# Designing a minibinder against a YwqK family antitoxin

How does a small helical protein grip a surface where tyrosine rings lie among acidic and basic side chains? That is the problem posed by the strands and loops of this YwqK family toxin-antitoxin system antitoxin from a Gemmatimonadota bacterium. All structures and binding effects described here are computed, not measured.

Target sequence: MTRILSLIGVVLVVGCGGPEPRDMETLQDPEPRDMGTLRGVDGLYLNPEEGQPYSGPVFGENNGKRMTGYLRDGKWDGPFESYHENGQLRRRGTYKDGVEDGPVEEYYDNGQVYEKGTYKDGEPCGEWFEGRTVTYDPC

Starting binder, 73 residues: DRAERLIEKFAQLAEAREILRHRGATENKRAYLANIARILQREERHVRRRERNGGEPPYDSDIDDIDFDALFR

Modelled complex:
């Protein structure tokens, strides 16, 4: 019996109950797709099997730096993170319909903030830190 | 240097815009061009910030990762 079949225990647990971790979101998330397996056409990321736009989490590596993100209908949509070569967070941002929209943070490889702010429809807005406070049009 | 690479990337963007203006561009290609422009404008802010304050960006520029060829596949 494999530990999947400790799902027998889980089945018994249907009424019995090891912990039921509602917060175990990783079981609900699909495994990220390697972006190197997608095809870029007309600015969309496509599934090469049938040419349909890909939707779901992705990961990749660019110039030795890892990244993760989310695609919807072949466009960036949702959280995006990238990392320095030493594994520390480099950039965290949010996309909507292929365009940066929402909070963004960018860091040096020692964890110090390079910049922080908000995008709206791809434009910086509101209060930013760029080594000092800079104010753009309101979001 | 970063400023020279930025100038080169703006020239590539202008060339791509001209080609697609002549041939016609889908909405997706126009959106991709607009996104390239935003990346380059962000890089321009970084270059200007460095010239004013010496604040060096924490990474090599993202502009080298732009895939202009995707517009034409």
């Amino acid at each position: 019996m494999t530990r999947i079949l400790s799902l027998i225990g889980v089945v018994l647990v249907v009424g019995c109950g090891g912990p039921e971790p509602r917060d175990m979101e990783t079981l609900q998330d699909p495994e990220p797709r390697d972006m190197g397996t997608l095809r870029g056409v007309d600015g969309l990321y496509l599934n090469p099997e049938e040419g349909q736009p890909y939707s779901g989490p992705v990961f990749g590596e660019n110039n030795g730096k890892r990244m993760t993100g989310y695609l919807r209908d072949g466009k960036w949509d949702g959280p995006f993170e990238s990392y320095h070569e030493n594994g520390q967070l480099r950039r965290r941002g949010t996309y909507k319909d292929g365009v940066e929209d929402g909070p963004v943070e960018e860091y040096y490889d020692n964890g110090q903030v390079y910049e922080k702010g908000t995008y709206k429809d791809g434009e910086p807005c509101g209060e930013w830190f760029e080594g000092r406070t800079v104010t753009y049009d309101p979001c | 240097d970063r400023a020279e690479r930025l100038i080169e990337k703006f020239a590539q963007l202008a060339e791509a815009r001209e080609i697609l203006r002549h041939r016609g561009a889908t909405e997706n290609k126009r959106a991709y061009l607009a996104n390239i422009a935003r990346i380059l404008q962000r890089e321009e802010r970084h270059v200007r910030r460095r010239e004013r304050n010496g604040g060096e960006p924490p990474y090599d520029s993202d502009i080298d990762d732009i895939d202009f060829d995707a517009l034409f596949r």

Each round mutates the baseline, the best binder so far. Mutations carry forward only when predicted binding improves.

## Isoleucine in place of Tyr59

Q: What does isoleucine in place of the binder's Tyr59 do to the interaction?

A: It greatly tightens the predicted interaction. In the loop after helix 2, tyrosine lies against the target's Arg90 and Glu106. Isoleucine keeps Glu106 and trades Arg90 for Tyr108 and Tyr114, suggesting that a compact, branched hydrocarbon fits these rings better. The binder's Pro57 also settles onto target Tyr108. Ile59 joins the baseline.

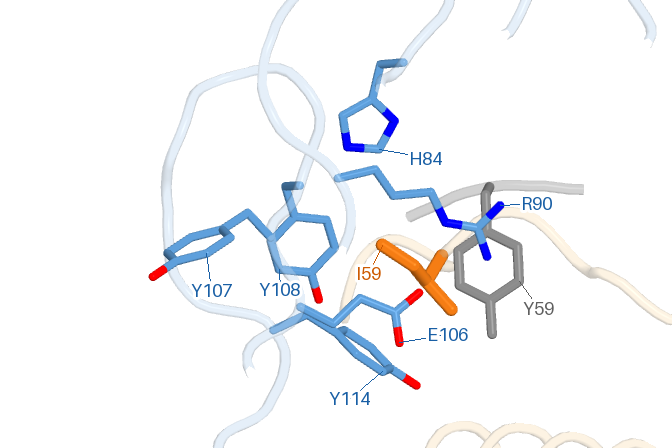
Isoleucine (orange) in place of tyrosine (gray) at binder position 59, with target residues in blue, including Arg90, Glu106, Tyr108 and Tyr114. Each close-up shows one of several predicted models, with close polar atoms joined by dashes; the discussion ignores those that don't recur across predictions.

## Glutamine in place of Arg49

Q: Is binding worse or better with glutamine in place of the binder's Arg49?

A: Neither; predicted binding is about the same. From helix 2, arginine rests on the target's Tyr114 and Glu130 and hydrogen bonds to their backbones. Glutamine engages only Tyr114, but the binder shifts and finds hydrogen bonds to target Lys75 and Tyr95, which may compensate. Arg49 stays.

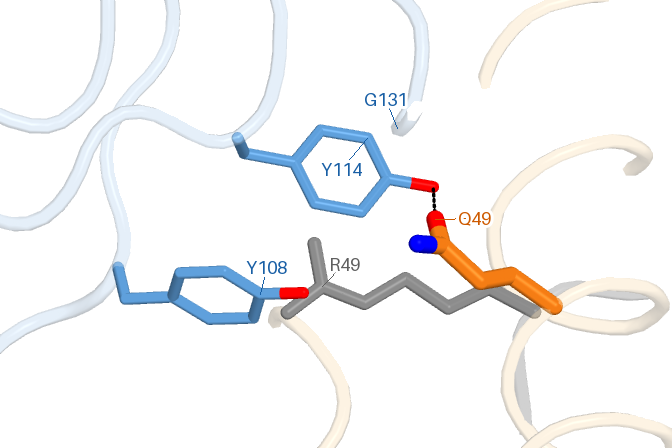
Glutamine in place of Arg49 near target Tyr108, Tyr114 and Gly131, with the old binder laid onto the new pose.

## Glutamate in place of Arg42

Q: Is glutamate in place of the binder's Arg42 deleterious?

A: Yes, severely so in the prediction. This helix 2 arginine forms a salt bridge with the target's Glu100 while lying against the like-charged Arg91. The variant cannot be placed reliably, plausibly because reversing the charge turns attraction to Glu100 into repulsion.

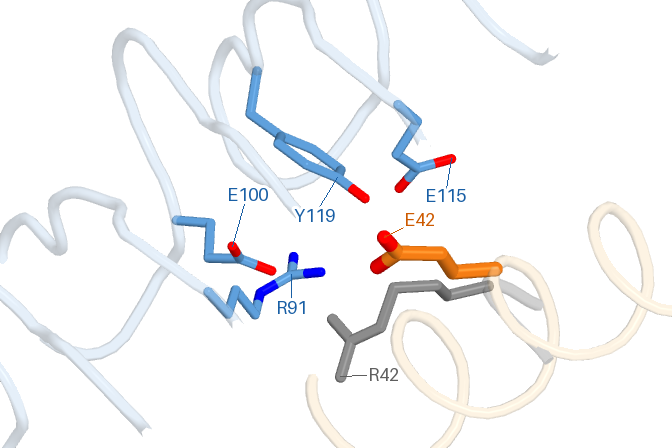
Glutamate in place of Arg42, overlaid on the earlier pose near target Arg91 and Glu100.

## Tryptophan in place of Asn28, phenylalanine in place of Pro58

Q: Should the binder avoid tryptophan in place of Asn28 with phenylalanine in place of Pro58?

A: Yes, predicted binding drops sharply. Asn28 in helix 2 only grazes the target's Asp42, Leu44 and Lys75, and loop residue Pro58 brushes target Tyr108. No dependable binding mode emerges. Crowding or a loosened loop could be responsible, but neither mutation is tested alone.

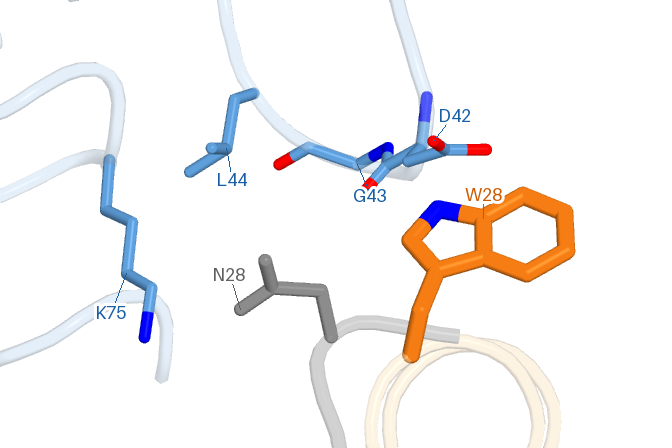
Tryptophan in place of Asn28 near target Asp42, Leu44 and Lys75.

## Lysine in place of Gln41, leucine in place of Arg42, histidine in place of Arg49

Q: Do lysine in place of Gln41, leucine in place of Arg42 and histidine in place of Arg49 improve or spoil binding?

A: They are predicted to spoil it badly, leaving the binder's position uncertain. Its Gln41 scarcely reaches the target's Glu123, but its two arginines hold target Glu100, Tyr114 and Glu130. Losing the Glu100 salt bridge would fit round 3, though the three helix 2 mutations cannot be separated.

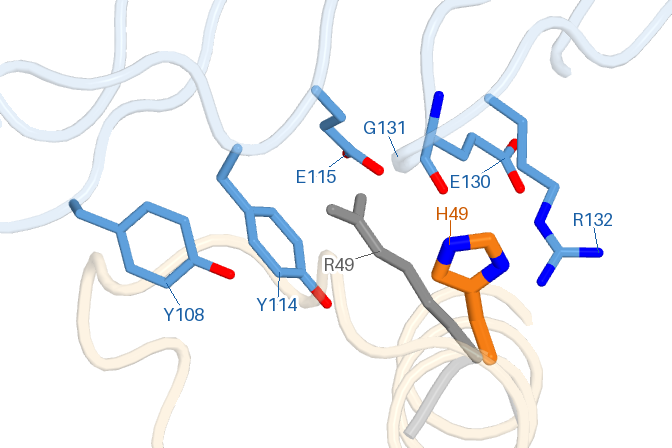
Histidine in place of Arg49, overlaid on the earlier pose near target Tyr114, Glu115 and Glu130.

## Leucine in place of His46

Q: Does leucine in place of the binder's His46 enhance affinity over the baseline?

A: No, predicted affinity is much diminished. Both side chains reach from helix 2 to the target's Tyr114, so that contact alone does not explain it. The binder's Arg42 swaps target Glu100 for Glu106 and approaches the like-charged Arg90. Histidine's polar ring may help keep this charged neighborhood organized.

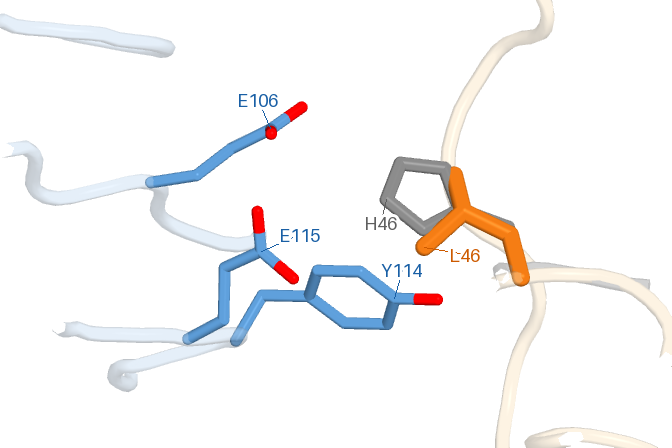
Leucine in place of His46 beside target Glu106, Tyr114 and Glu115.

## Lysine in place of Arg49, leucine in place of Glu56

Q: What do lysine in place of Arg49 and leucine in place of Glu56 do to the interaction?

A: They greatly loosen the modelled interaction, and the binder shifts. Its Lys49 gains a salt bridge to the target's Glu115 but loses arginine's backbone hydrogen bonds and its Tyr114 contact. Loop position 56 hardly meets the target either way. Both tolerated residues at 49, arginine and glutamine, touch Tyr114, which may matter, although Leu56 could share the blame.

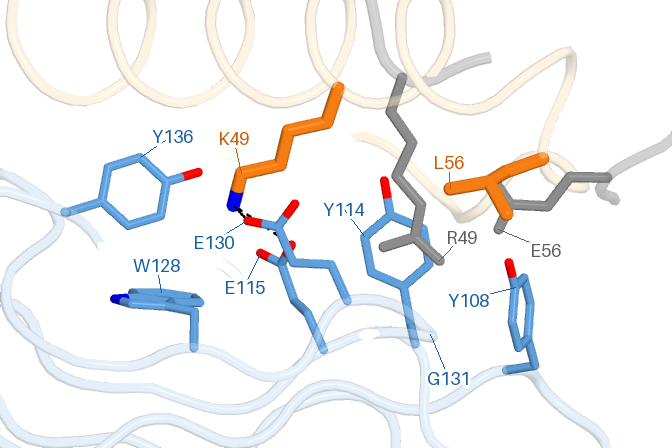
Lysine in place of Arg49 and leucine in place of Glu56 near target Tyr108, Tyr114, Glu115 and Glu130.

## Glutamine in place of Ala31, arginine in place of Asn53, methionine in place of Ala70

Q: Is binding worse or better with glutamine in place of Ala31, arginine in place of Asn53 and methionine in place of Ala70?

A: Better, as modelled. The binder's alanines offer little contact. In helix 2, Gln31 now hydrogen bonds to the backbone of target Asp97, while Arg53 trades asparagine's bond to target Arg132 for one to the Glu130 backbone. In helix 3, the flexible, nonpolar Met70 spreads over the target's Gly40, Gly43, Leu44 and Tyr45. Credit cannot be divided, and all three join the baseline.

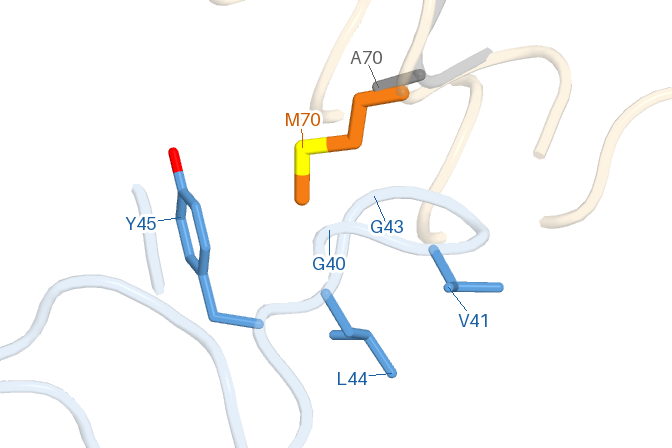
Methionine in place of Ala70 beside target Gly40, Gly43, Leu44 and Tyr45.

## Phenylalanine in place of Lys29, glutamine in place of Asn35

Q: Is phenylalanine in place of Lys29 with glutamine in place of Asn35 deleterious?

A: Yes, strongly in the prediction, which finds no trustworthy arrangement. In binder helix 2, Lys29 forms a salt bridge with the target's Asp42, and Asn35 hydrogen bonds to the backbone of target Gly98. Phenylalanine has no charge and glutamine may overreach; either could be costly.

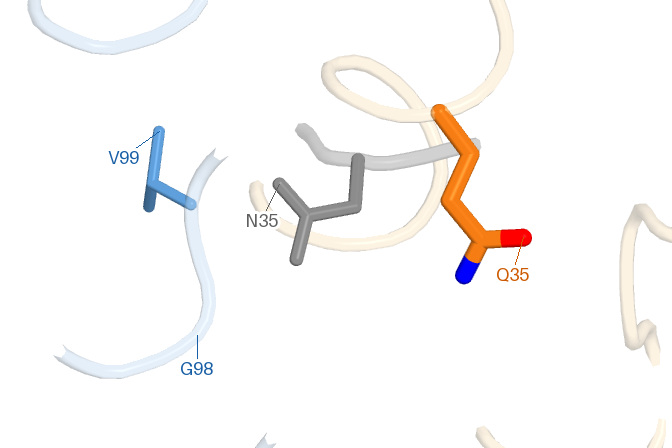
Glutamine in place of Asn35, overlaid on the earlier pose near target Gly98 and Val99.

## Arginine in place of Lys29

Q: Should arginine in place of the binder's Lys29 be avoided?

A: Not necessarily; it is predicted to be neutral. Arginine preserves the packing and salt bridge with the target's Asp42, suggesting that either positive side chain serves. Lys29 stays.

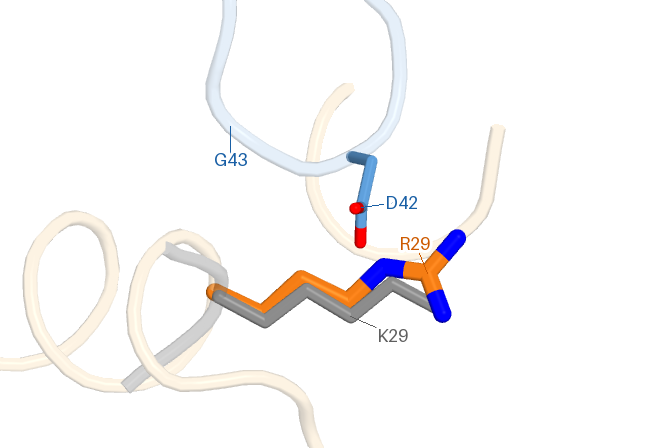
Arginine in place of Lys29 near target Asp42 and Gly43.

## Serine in place of Asn28, arginine in place of Lys29

Q: Do serine in place of Asn28 and arginine in place of Lys29 improve or spoil binding?

A: They seem to do neither in the model. The binder's Arg29 again pairs with the target's Asp42. Ser28 keeps asparagine's contact with target Leu44 and adds hydrogen bonds to Asp42, yet brings no clear gain over Arg29 alone. Neither is kept.

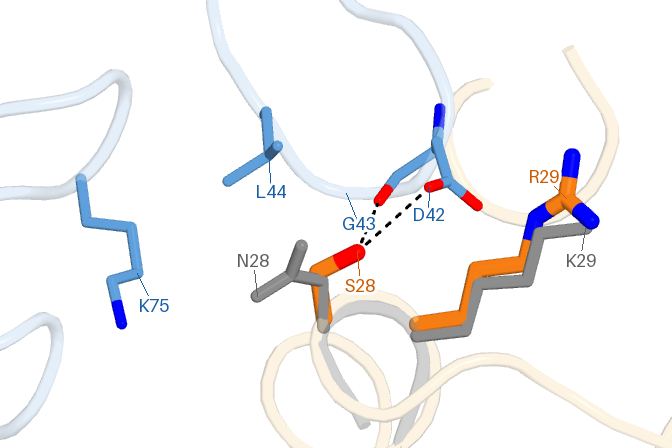
Serine in place of Asn28 and arginine in place of Lys29 near target Asp42 and Leu44.

## Serine in place of Arg38

Q: Does serine in place of the binder's Arg38 enhance affinity over the baseline?

A: No, computed affinity falls steeply. Arginine reaches from helix 2 to the target's Gly122. The short, uncharged serine makes no lasting contact, and the binder docks differently, perhaps for want of a hold on this acidic loop.

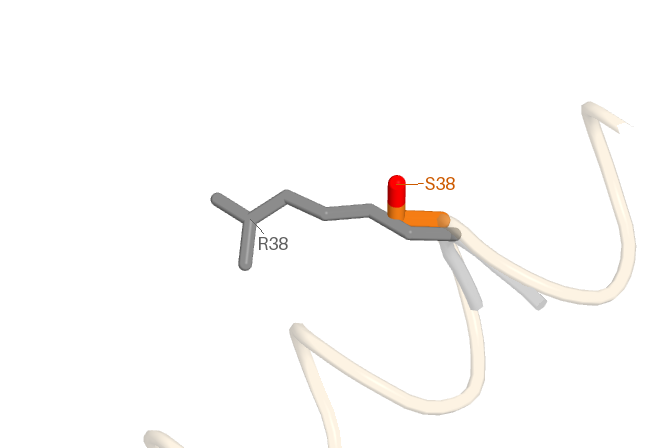
Serine in place of Arg38, with the old binder laid onto the new pose and no target residue near enough to draw.

## Serine in place of Arg38, lysine in place of Gln41

Q: What do serine in place of Arg38 and lysine in place of Gln41 do to the interaction?

A: They tighten the predicted interaction. The binder's Lys41 forms a salt bridge with the target's Glu123, where glutamine has no stable partner. Ser38 now touches target Gly122 and hydrogen bonds to its backbone, and binder Arg45 regains salt bridges to target Glu115 and Glu130.

Only Lys41 distinguishes this variant from the previous one, so it rescues Ser38, probably by anchoring the helix within serine's short reach. Both join the baseline.

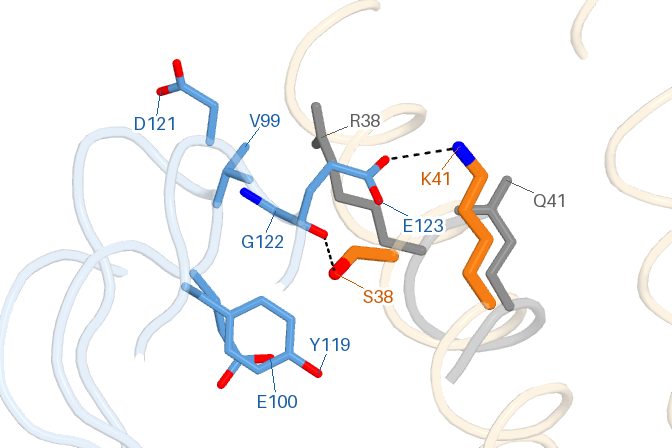
Serine in place of Arg38 and lysine in place of Gln41 near target Asp121, Gly122 and Glu123.

## Tryptophan in place of Ile59

Q: Is binding worse or better with tryptophan in place of the binder's Ile59?

A: Worse, by prediction. Tryptophan keeps the target's Tyr108 and Tyr114 but exchanges Glu106 for His84. The binder's Asp60 loses its backbone hydrogen bond to target Arg90 and nears the like-charged Glu85. As with tyrosine, a large ring seems to fit less well than isoleucine, which stays.

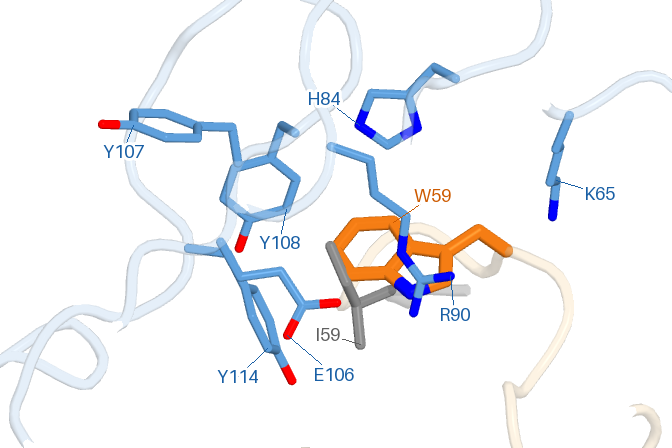
Tryptophan in place of Ile59 near target His84, Arg90, Tyr108 and Tyr114, with the old binder laid onto the new pose.

## Proline in place of Lys29, glutamine in place of Arg53, tyrosine in place of Arg73

Q: Are proline in place of Lys29, glutamine in place of Arg53 and tyrosine in place of Arg73 deleterious together?

A: Yes, the predicted loss is large, and docking becomes uncertain. The original binder residues engage the target's Asp42, Glu130 and Gly40, respectively. Three positive charges vanish and proline may distort helix 2, so no single cause stands out.

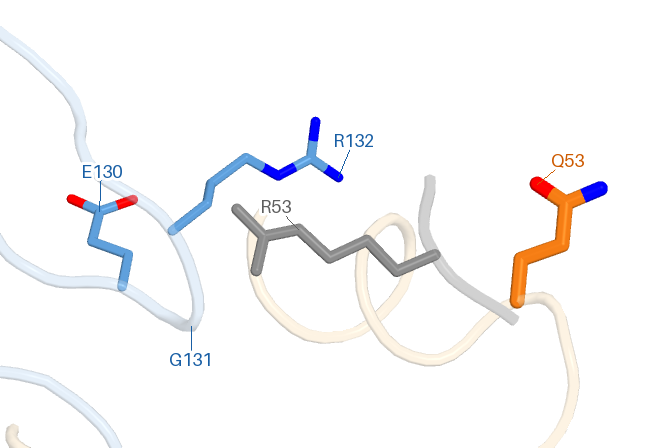
Glutamine in place of Arg53, overlaid on the earlier pose near target Glu130, Gly131 and Arg132.

## Arginine in place of Gln31, glutamate in place of Arg52

Q: Should the binder avoid arginine in place of Gln31 with glutamate in place of Arg52?

A: Not necessarily; the computed effect is neutral. Arg31 gives up a hydrogen bond to the target's Lys75 for salt bridges to Asp97 and Asp121. Glu52 in helix 2 removes a like-charge encounter with target Arg132 but finds no partner. The binder's Ile59 loses some packing, possibly offsetting these gains. Neither is kept.

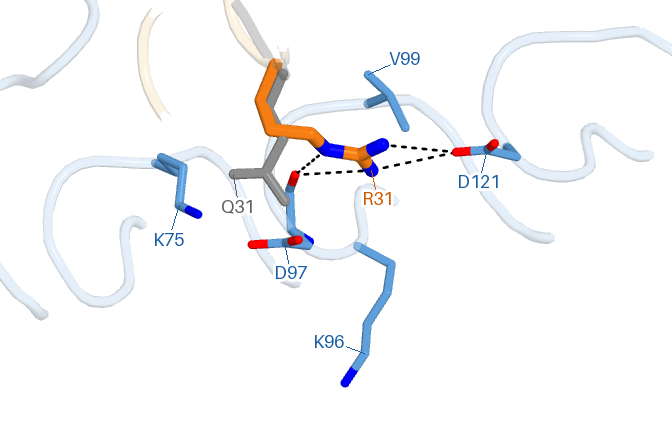
Arginine in place of Gln31 near target Lys75, Asp97 and Asp121.

## Lysine in place of Arg52, glutamate in place of Asp60 and Asp62

Q: Do lysine in place of Arg52 and glutamate in place of both Asp60 and Asp62 improve or spoil binding?

A: Neither, according to the model. The binder's Lys52 loses arginine's proximity to target Arg132. In the loop, Glu60 drops a salt bridge to target Lys65 and takes over the one to Arg90 from position 62, where glutamate now approaches the like-charged target Glu106. The longer acids seem merely to reshuffle partners, and the baseline stands.

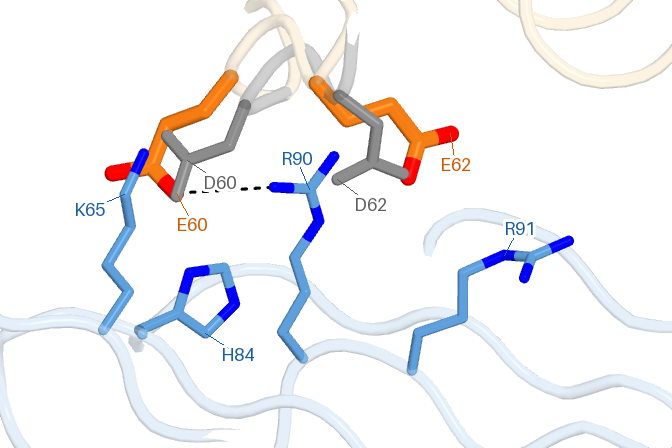
Glutamate in place of Asp60 and Asp62 near target Lys65, His84 and Arg90.

## What this target wants

The best design comes from round 13 and carries Gln31, Ser38, Lys41, Arg53, Ile59 and Met70. Its interface is modelled with confidence, and it is predicted to bind far better than the starting binder.

Final sequence: DRAERLIEKFAQLAEAREILRHRGATENKRQYLANIASILKREERHVRRRERRGGEPPIDSDIDDIDFDMLFR

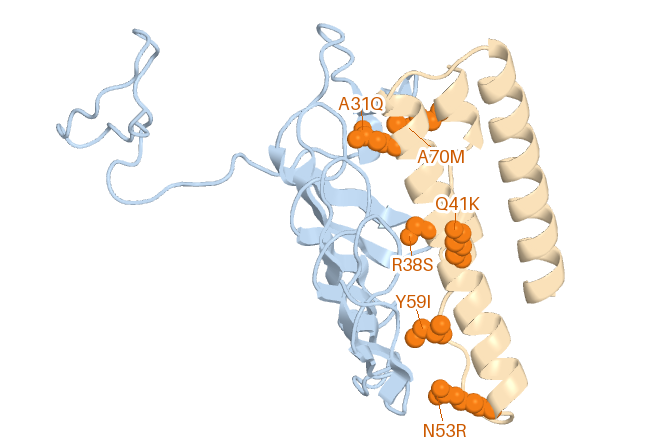
The final complex, with the target pale blue, the binder pale orange and side chains changed from the start as orange spheres.

The predictions favor positive charges along binder helix 2 facing the target's acids: lysine or arginine at 29 for Asp42, Lys41 for Glu123, Arg42 for Glu100, and Arg45 for Glu115 and Glu130. They favor compact, nonpolar isoleucine at 59 against target Tyr108 and Tyr114, with histidine at 46 and arginine or glutamine at 49 also meeting Tyr114. Binder loop acids at 60 and 62 complement the target's Lys65 and Arg90. Gln31, Arg53 and Met70 help as a group, adding backbone hydrogen bonds and packing.

The predictions disfavor glutamate at binder position 42, leucine at 46, large rings at 59, and serine at 38 without Lys41. Extra polar contacts alone do not guarantee better predicted binding, so each mutation must be weighed together with what it does to its neighbors.